# Mutating a nanobody against an archaeal thioredoxin

The target is thiol reductase thioredoxin from an Archaeoglobales archaeon.

Target sequence: MIELNKENFDETISNGIVLVDFYSKQCGKCKLIEPILDDLSTKFNVKFAKLNVRENREIARRYGIIGLPVLILFENGKVLGKLKPKSDKEVKEFIESFLKS

Starting nanobody (numbered sequentially, not by an antibody scheme): QVQLVETGGGLVQAGGSLRLSCVASGGTSSIRRVGWFRQAPGKERDFVAGISWEDGSTYYQDSVKGRFTISRDNAKNTVYLQMNSLKPEDTAVYYCKAVYLIDPRTFWVSFVWGRGTLVTVSS

Computed backbone of the complex, before any changes:
């Protein structure tokens, strides 16, 4: 997964479909879902990226990030949906719900 | 809150056809996507087909392309799955699922599942 920061965030989300994992190093659940996201990144035509909210507070505030982890799916820079996942199945189902053929 | 009810399941011989319906109610203007999933005995629930509520774009699992068609009737808040050339391998409980916005201003989503409808394809 691509690590995002204030220098590459806007460019990265501006084209195509991008999933962004908002996380922190102190978040235990964030660590549990990361391997699942890594695996899914090989199976879907969706760019997977991650952003550390403690290192990027202004971006986290922009998207109303309260509590972690949060997944946001972007299409051409616009938010398609935001999810605070409860399970591994929800992560896959979230991505699949927005796929186009 | 959005609610979904599936109908149209039943017993059909291989090579036959069925049409499933998923009727949505309760806050249907918040729906973003609807999809069909199926679960065969002893297996995980698998994606079958999906449709975008906004623009009508459709997408299919490879194993059903050319045989199944997803469509919607906006006036009836109903999504259909037309299943043709059915095979015994298509035997499963079929569920519809909606992705909807909890609040259109924040883009937080939630999911809802229907109760399912059984499709049995006999050889």
């Amino acid at each position: 997964m691509i690590e995002l920061n204030k220098e590459n965030f806007d460019e990265t989300i501006s084209n195509g479909i991008v999933l962004v994992d908002f996380y922190s190093k102190q978040c235990g659940k964030c660590k549990l879902i990361e391997p699942i996201l890594d695996d899914l990144s090989t199976k879907f035509n969706v760019k997977f990226a991650k952003l550390n909210v403690r290192e990027n507070r202004e971006i986290a505030r922009r998207y109303g990030i309260i509590g972690l982890p949060v997944l946001i799916l972007f299409e051409n820079g616009k938010v398609l949906g935001k999810l605070k996942p409860k399970s591994d199945k929800e992560v896959k189902e979230f991505i699949e719900s927005f796929l186009k053929s | 809150q959005v609610q979904l009810v599936e109908t149209g399941g039943g017993l059909v011989q291989a090579g036959g056809s069925l049409r499933l319906s998923c009727v949505a109610s309760g806050g249907t203007s918040s729906i973003r996507r609807v999809g069909w999933f199926r679960q065969a005995p002893g297996k995980e629930r698998d994606f079958v087909a999906g449709i975008s509520w906004e623009d009508g774009s459709t997408y299919y699992q490879d194993s059903v392309k050319g045989r199944f068609t997803i469509s919607r009737d906006n006036a009836k808040n109903t999504v259909y799955l037309q299943m043709n050339s059915l095979k015994p391998e298509d035997t499963a409980v079929y569920y519809c699922k909606a992705v909807y916005l909890i609040d259109p201003r924040t883009f937080w989503v939630s999911f809802v599942w229907g109760r399912g409808t059984l499709v049995t394809v006999s050889s």

Every structure and outcome here is a computed prediction, and none is a lab measurement.

## Round 1

If we introduce S to N at position 52 of the binder, the prediction is tighter binding than the starting design's. Neither side chain holds a steady contact with the target from this CDR2 position, so the contacts don't explain the gain. The N52 design becomes the incumbent.

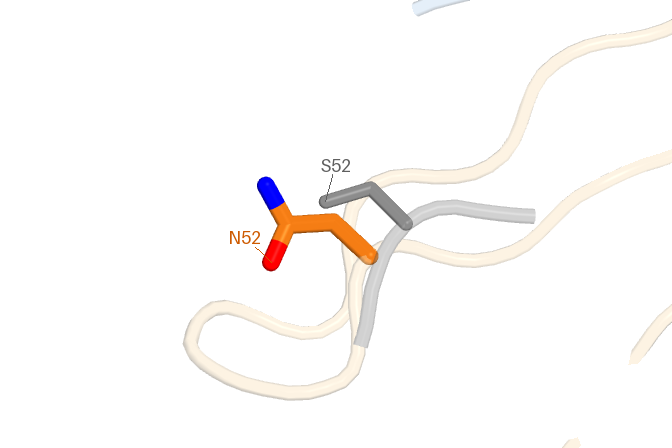
S to N at position 52, with no target residue near enough to draw; close-ups show old side chains in gray, new ones in orange and target residues in blue. Each close-up shows one of several predicted models, with close polar atoms joined by dashes; the text counts only contacts that most of the models share.

## Round 2

Following L to I at position 101, the binder is predicted to bind more weakly than the incumbent. In CDR3, L101 has no lasting contact, and I101 only grazes target L80. Isoleucine branches closer to the backbone and may suit this loop less well, though the contacts offer no clear cause. L101 stays.

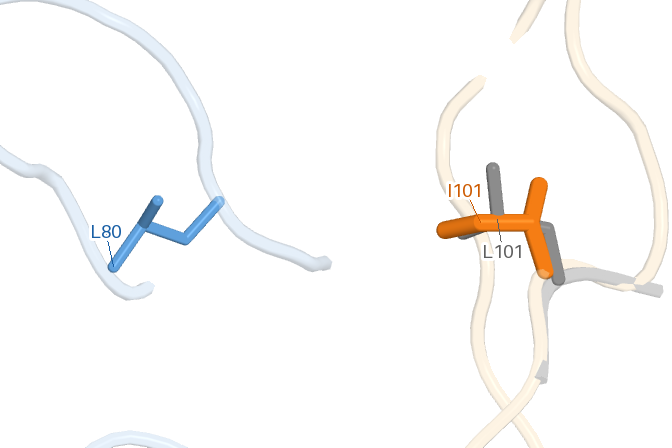
L to I at position 101, with target L80.

## Round 3

With Y to R at position 59, V to G at position 109 and F to R at position 111 in place, predicted engagement is far worse than the incumbent's. The model cannot place the binder reliably.

In the incumbent, CDR2's Y59 rests on target K100 and S101. In CDR3, V109 lies against target G81, L83 and F94, and F111 against L83, E90 and F94. Removing one hydrophobic side chain and charging the other probably spoils the fit to this greasy patch, but the mutations aren't tested separately. All are dropped.

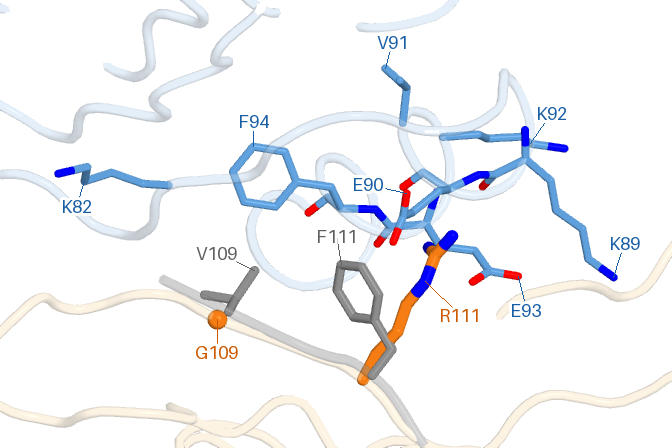
F to R at position 111 and V to G at position 109, laid onto the earlier pose near target K82, E90, E93 and F94.

## Round 4

The form with V to I at position 34 and E to R at position 54 is predicted to grip less tightly. Neither position, in CDR1 and CDR2 respectively, contacts the target steadily before or after. Binder K97 does lose a hydrogen bond to the backbone of target E93, suggesting an indirect effect. The incumbent stands.

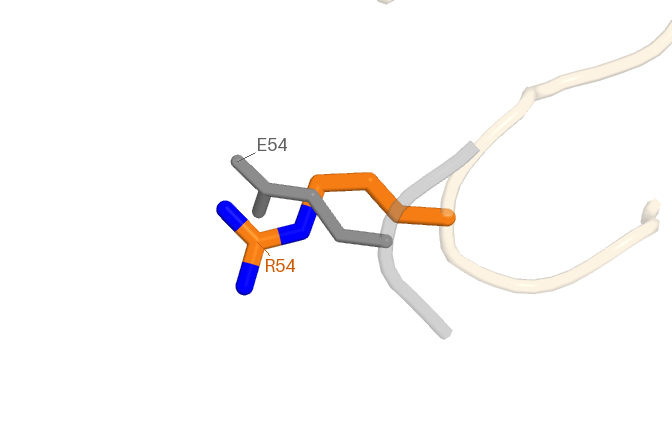
E to R at position 54, with no target residue near enough to draw.

## Round 5

When N to L at position 52, Y to Q at position 59 and F to Q at position 107 are modeled, the complex is stabilized.

L52 reaches target S97 and K100, where N52 had no stable contact, while Q59 gives up tyrosine's hold on the target's tail. In CDR3, Q107 keeps phenylalanine's contact with target V79 and its backbone pairing with K82, and its amide adds hydrogen bonds to the V79 and L80 backbone.

Binder R33 also gains salt bridges to target E93 and E96, and R32 replaces it against target F98, although binder K97 loses hydrogen bonds. Better charge pairing along the target's helix may contribute. All three mutations carry forward and share the credit.

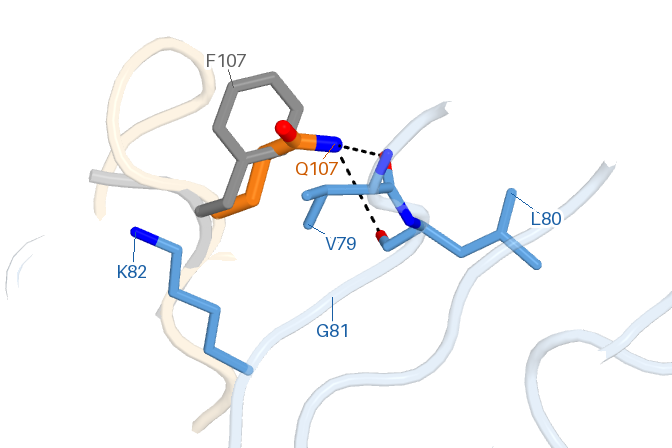
F to Q at position 107, with target V79, L80, G81 and K82.

## Round 6

The predicted binding call for Q to Y at position 59, L to I at position 101 and Q to T at position 107 is a large loss. No dependable pose emerges. Threonine is probably too short to copy Q107's hydrogen bonds to target V79 and L80. But I101 has already hurt once, and Y59 adds bulk where Q59 made no steady contact, so the cause is unresolved. None is kept.

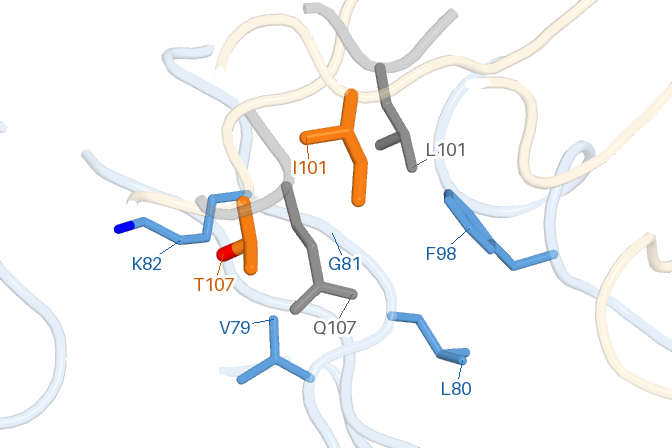
Q to T at position 107 and L to I at position 101, with target V79 through K82 and F98.

## Round 7

If we introduce V to I at position 99 and V to G at position 109, we get much looser predicted binding. The model finds no convincing arrangement.

In the incumbent's CDR3, V99 sits against target E93 and S97, where isoleucine might crowd the helix. V109 pairs its backbone with target K82 and nestles against F94 and F98. Glycine removes that packing and makes the backbone floppier. It also appeared in round 3, making it a suspect, though never tested alone. Both valines stay.

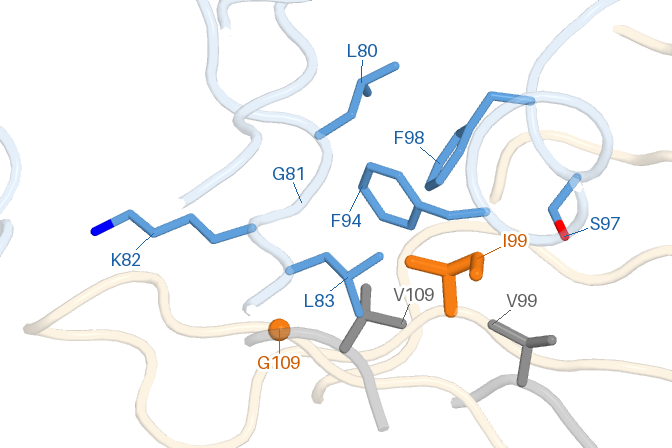
V to G at position 109 and V to I at position 99, with target K82, L83, F94, S97 and F98.

## Round 8

Following R to Y at position 32 and Q to Y at position 107, the binder is expected to bind more weakly. CDR1's Y32 keeps arginine's contact with target F98 and adds a hydrogen bond to the L80 backbone, while Y107 loses glutamine's bonds to V79 and L80.

The binder also shifts. Its R33 loses the salt bridges to target E93 and E96, and its K65 approaches the like-charged target K100. A new salt bridge from binder E44 to target K92 apparently can't compensate. Both mutations are dropped.

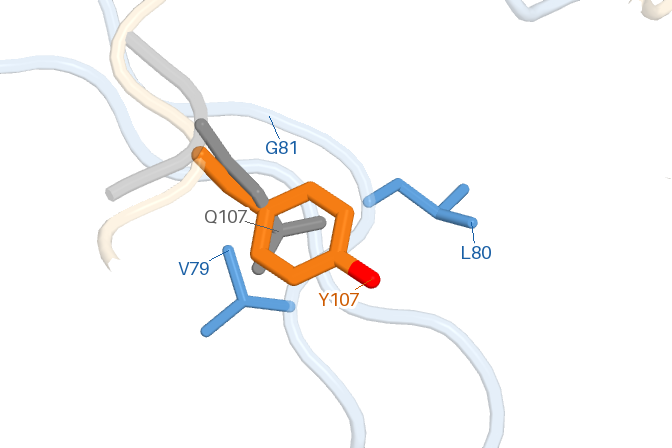
Q to Y at position 107, with target V79, L80 and G81.

## Round 9

With I to P at position 102 and Q to G at position 107 in place, the target is predicted to be engaged better than by the incumbent.

Position 102 has no steady contact either way. G107 sheds glutamine's contacts with target V79 and L80 but keeps the backbone pairing with K82, and binder R32 gains a hydrogen bond to the backbone of target S97. Proline's stiffness and glycine's freedom may together help CDR3 adopt a suitable shape. Both carry forward.

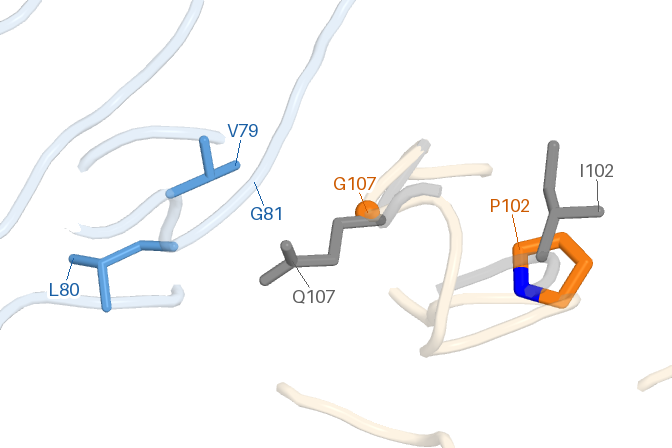
Q to G at position 107 and I to P at position 102, with target V79, L80 and G81.

## Round 10

The form with V to I at position 34 and L to I at position 101 grips about as tightly as the incumbent in the prediction. Position 34 still has no steady contact, while I101 leans on target F98, which L101 only brushed. That brings no net benefit, though the penalty of round 2 isn't apparent in this combination. The incumbent stays.

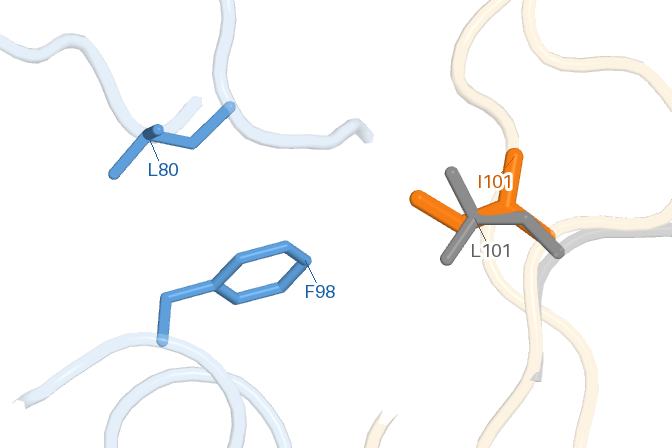
L to I at position 101, with target L80 and F98.

## Round 11

When L to N at position 52, Q to Y at position 59 and L to I at position 101 are modeled, the complex is greatly destabilized.

N52 loses leucine's contact with target S97. Where Q59 only grazed target E96, Y59 bonds to the S97 backbone and lies against K100. Position 101 trades a glancing contact with target F98 for one with L80.

The binder moves, regaining hydrogen bonds from its K97 but losing R32's hold on target S97 and F98 and R33's salt bridge to E93. Tyrosine's extra contacts may come at the cost of a better overall seating. Nothing is kept.

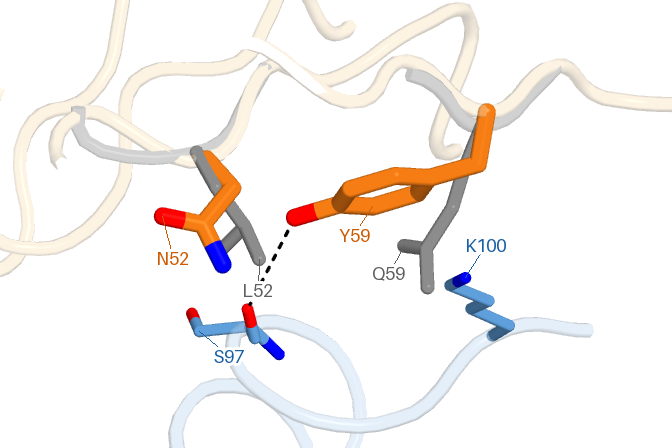
Q to Y at position 59 and L to N at position 52, with the old binder laid onto the new pose beside target S97 and K100.

## Round 12

The computed binding call for R to N at position 32 and W to D at position 108 is a large loss. The binder has no reliable placement. CDR3's W108 ordinarily spreads across target V70, K82, L83 and K84, a surface that small, charged aspartate is ill suited to cover. Asparagine may also be too short to reach target S97 and F98 as R32 does. Either could matter, and both are dropped.

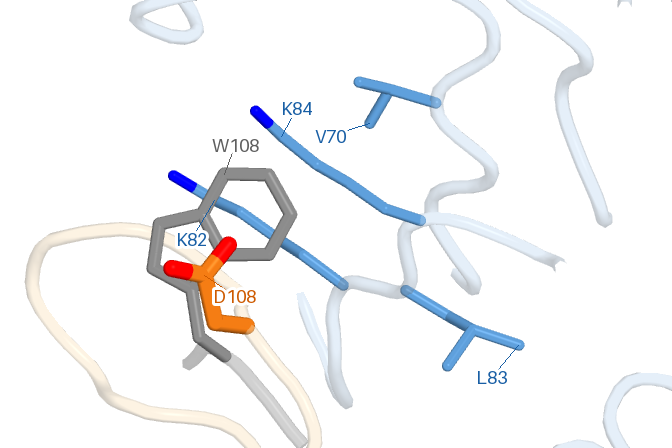
W to D at position 108, laid onto the earlier pose with target V70, K82, L83 and K84.

## Round 13

If we introduce K to Y at position 97 and T to W at position 106, both in CDR3, predicted binding is looser. Y97 still touches target E93, but a neutral hydrogen bond replaces lysine's salt bridge. W106 only skims target K82, losing the backbone hydrogen bond that T106 made.

Binder F37 gains contact with target K89 and E93, while R32 loses its bond to target S97 and V99 leaves E93. The added aromatic bulk seems a poor trade for these interactions. The incumbent holds.

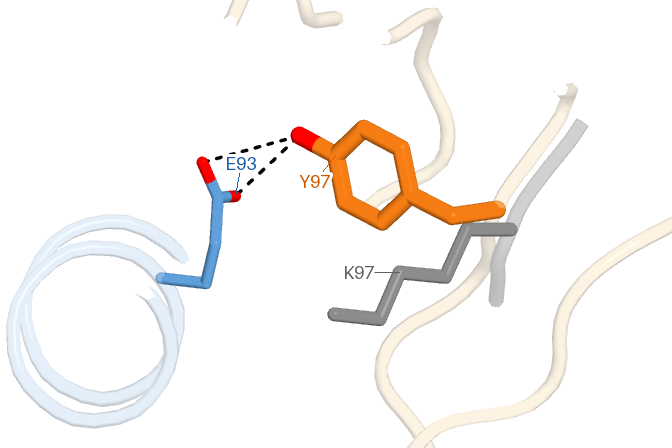
K to Y at position 97, with target E93.

## Round 14

Following L to N at position 52, Q to Y at position 59 and Y to A at position 100, the binder is predicted to bind far more weakly.

N52 leaves target S97 and only brushes K100, while Y59 settles on target L99 and K100. Binder position 100, in CDR3, has no steady contact either way. As in round 11, the pose moves, R32 lets go of target S97 and F98, and R33 loses E93. The repetition points toward the shared CDR2 mutations. All three are dropped.

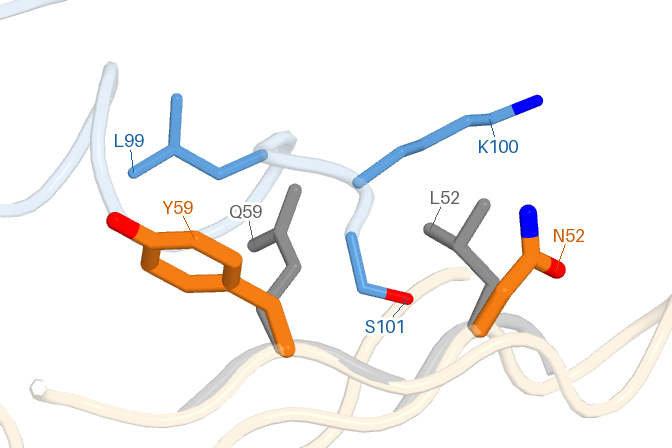
Q to Y at position 59 and L to N at position 52, with the old binder laid onto the new pose beside target L99, K100 and S101.

## Round 15

With Q to Y at position 59 alone in place, predicted engagement is far worse than the incumbent's. No trustworthy pose remains.

Q59 hardly touches target E96, so tyrosine's bulk is a likelier problem than any lost contact. This mutation could also account for much of rounds 6, 11 and 14. Y59 does find a place when position 52 is serine or asparagine, so its fit probably depends on the surrounding residues and pose. Q59 stays.

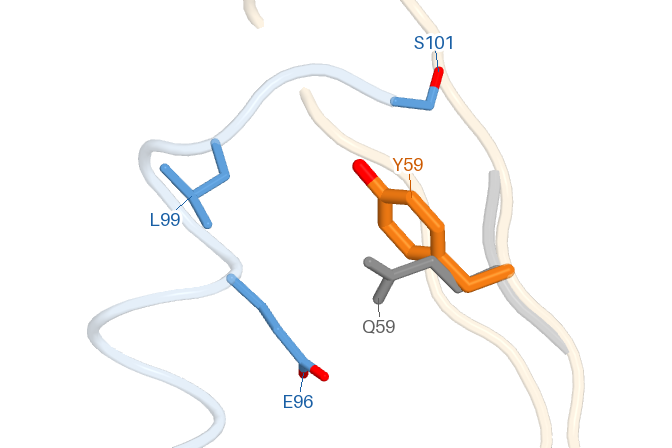
Q to Y at position 59, laid onto the earlier pose with target E96, L99 and S101.

## Round 16

The form with R to F at position 33 and F to L at position 111 is predicted to grip far less tightly. The model cannot settle on a pose. Phenylalanine can't replace the salt bridges from CDR1's R33 to target E93 and E96, and leucine offers less surface than F111 lays against target L83, E90 and E93. Either change could be responsible, and neither is kept.

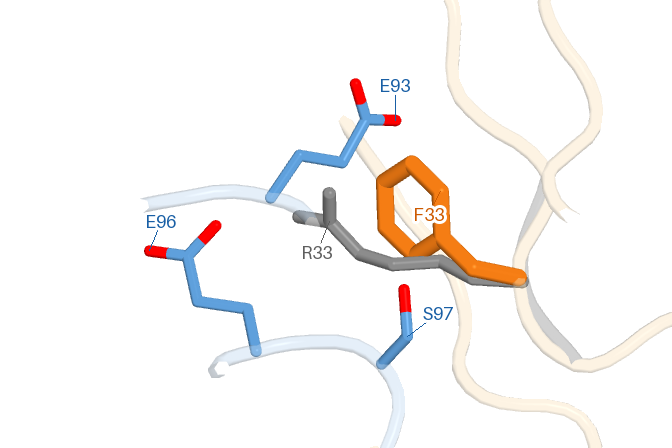
R to F at position 33, laid onto the earlier pose with target E93, E96 and S97.

## Round 17

When L to R at position 101 and G to L at position 107 are modeled, the complex is destabilized. R101 swaps a light touch on target F98 for a hydrogen bond to the L80 backbone. L107 adds contact with target V79 and keeps the K82 pairing, but binder T106 loses its backbone bond to K82. The larger residues may disturb the loop's alignment. The incumbent stays.

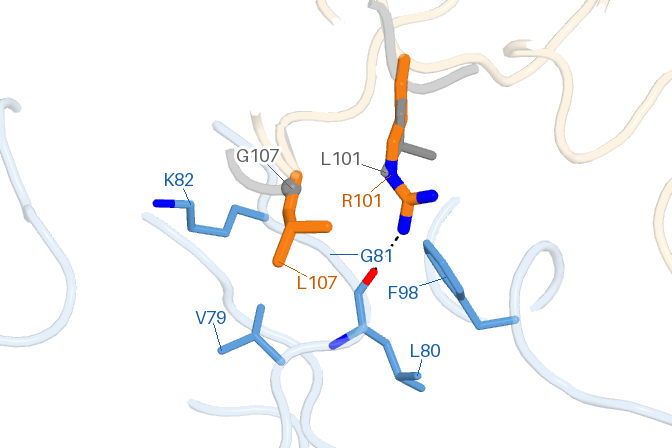
G to L at position 107 and L to R at position 101, with target V79 through K82 and F98.

## Round 18

The predicted binding call for L to D at position 52 and V to Q at position 99 is a large loss. No credible pose is found. Aspartate puts negative charge where L52 meets target S97, near the acidic E96. Glutamine is longer and more polar than V99, which fits against target E93 and S97. Both plausibly disrupt packing on the helix, and both are dropped.

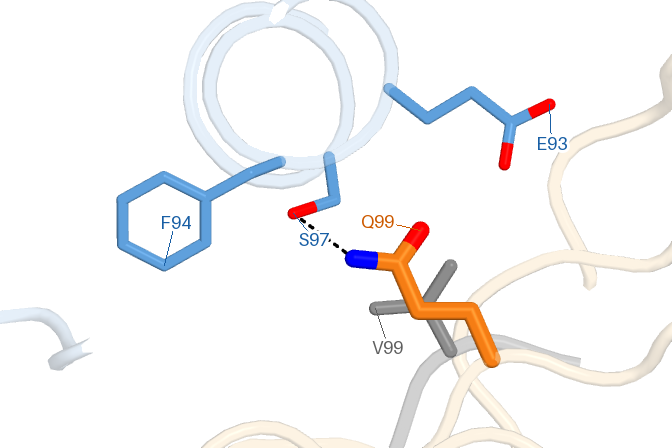
V to Q at position 99, with target E93, F94 and S97.

## What this target wants

The best design comes from round 9. It differs from the start by S to L at position 52, Y to Q at position 59, I to P at position 102 and F to G at position 107. Its predicted binding is far better than the starting design's, with moderate confidence in the interface.

Final sequence: QVQLVETGGGLVQAGGSLRLSCVASGGTSSIRRVGWFRQAPGKERDFVAGILWEDGSTQYQDSVKGRFTISRDNAKNTVYLQMNSLKPEDTAVYYCKAVYLPDPRTGWVSFVWGRGTLVTVSS

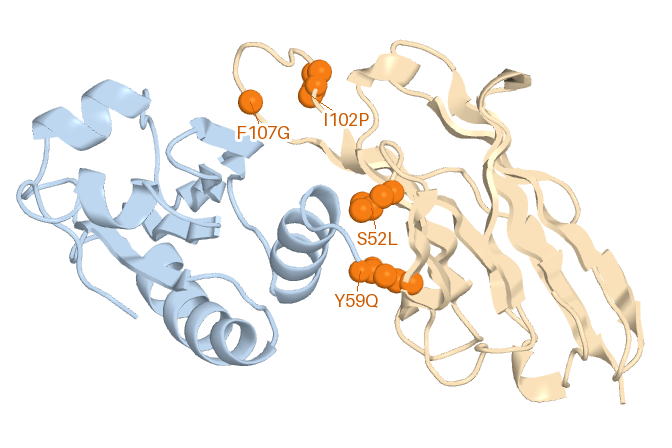
The final complex, with the target in pale blue, the binder in pale orange and side chains that differ from the start as orange spheres.

The predictions favor a CDR3 whose backbone pairs with the target's strand at K82, through binder positions 106, 107 and 109. Hydrophobic side chains carry the packing: W108 over target V70 and K82 to K84, V109 against F94 and F98, and F111 against L83, E90 and E93. Position 107 can do without a side chain, at least alongside P102.

Along the target's helix, they favor complementary charges: binder R33 facing E93 and E96, K97 facing E93, and framework E44 facing K89. Binder R32 holds target S97 and F98, while the aliphatic L52 and V99 sit against S97.

The clearest thing to avoid is tyrosine at position 59 in this design. The predictions also disfavor stripping the hydrophobic side chains from 108, 109 or 111 and removing the positive charge at 33 or 97, though that evidence comes from combined mutations. An added contact is a poor guide by itself, since several variants gain one while losing others and end up with weaker predicted binding.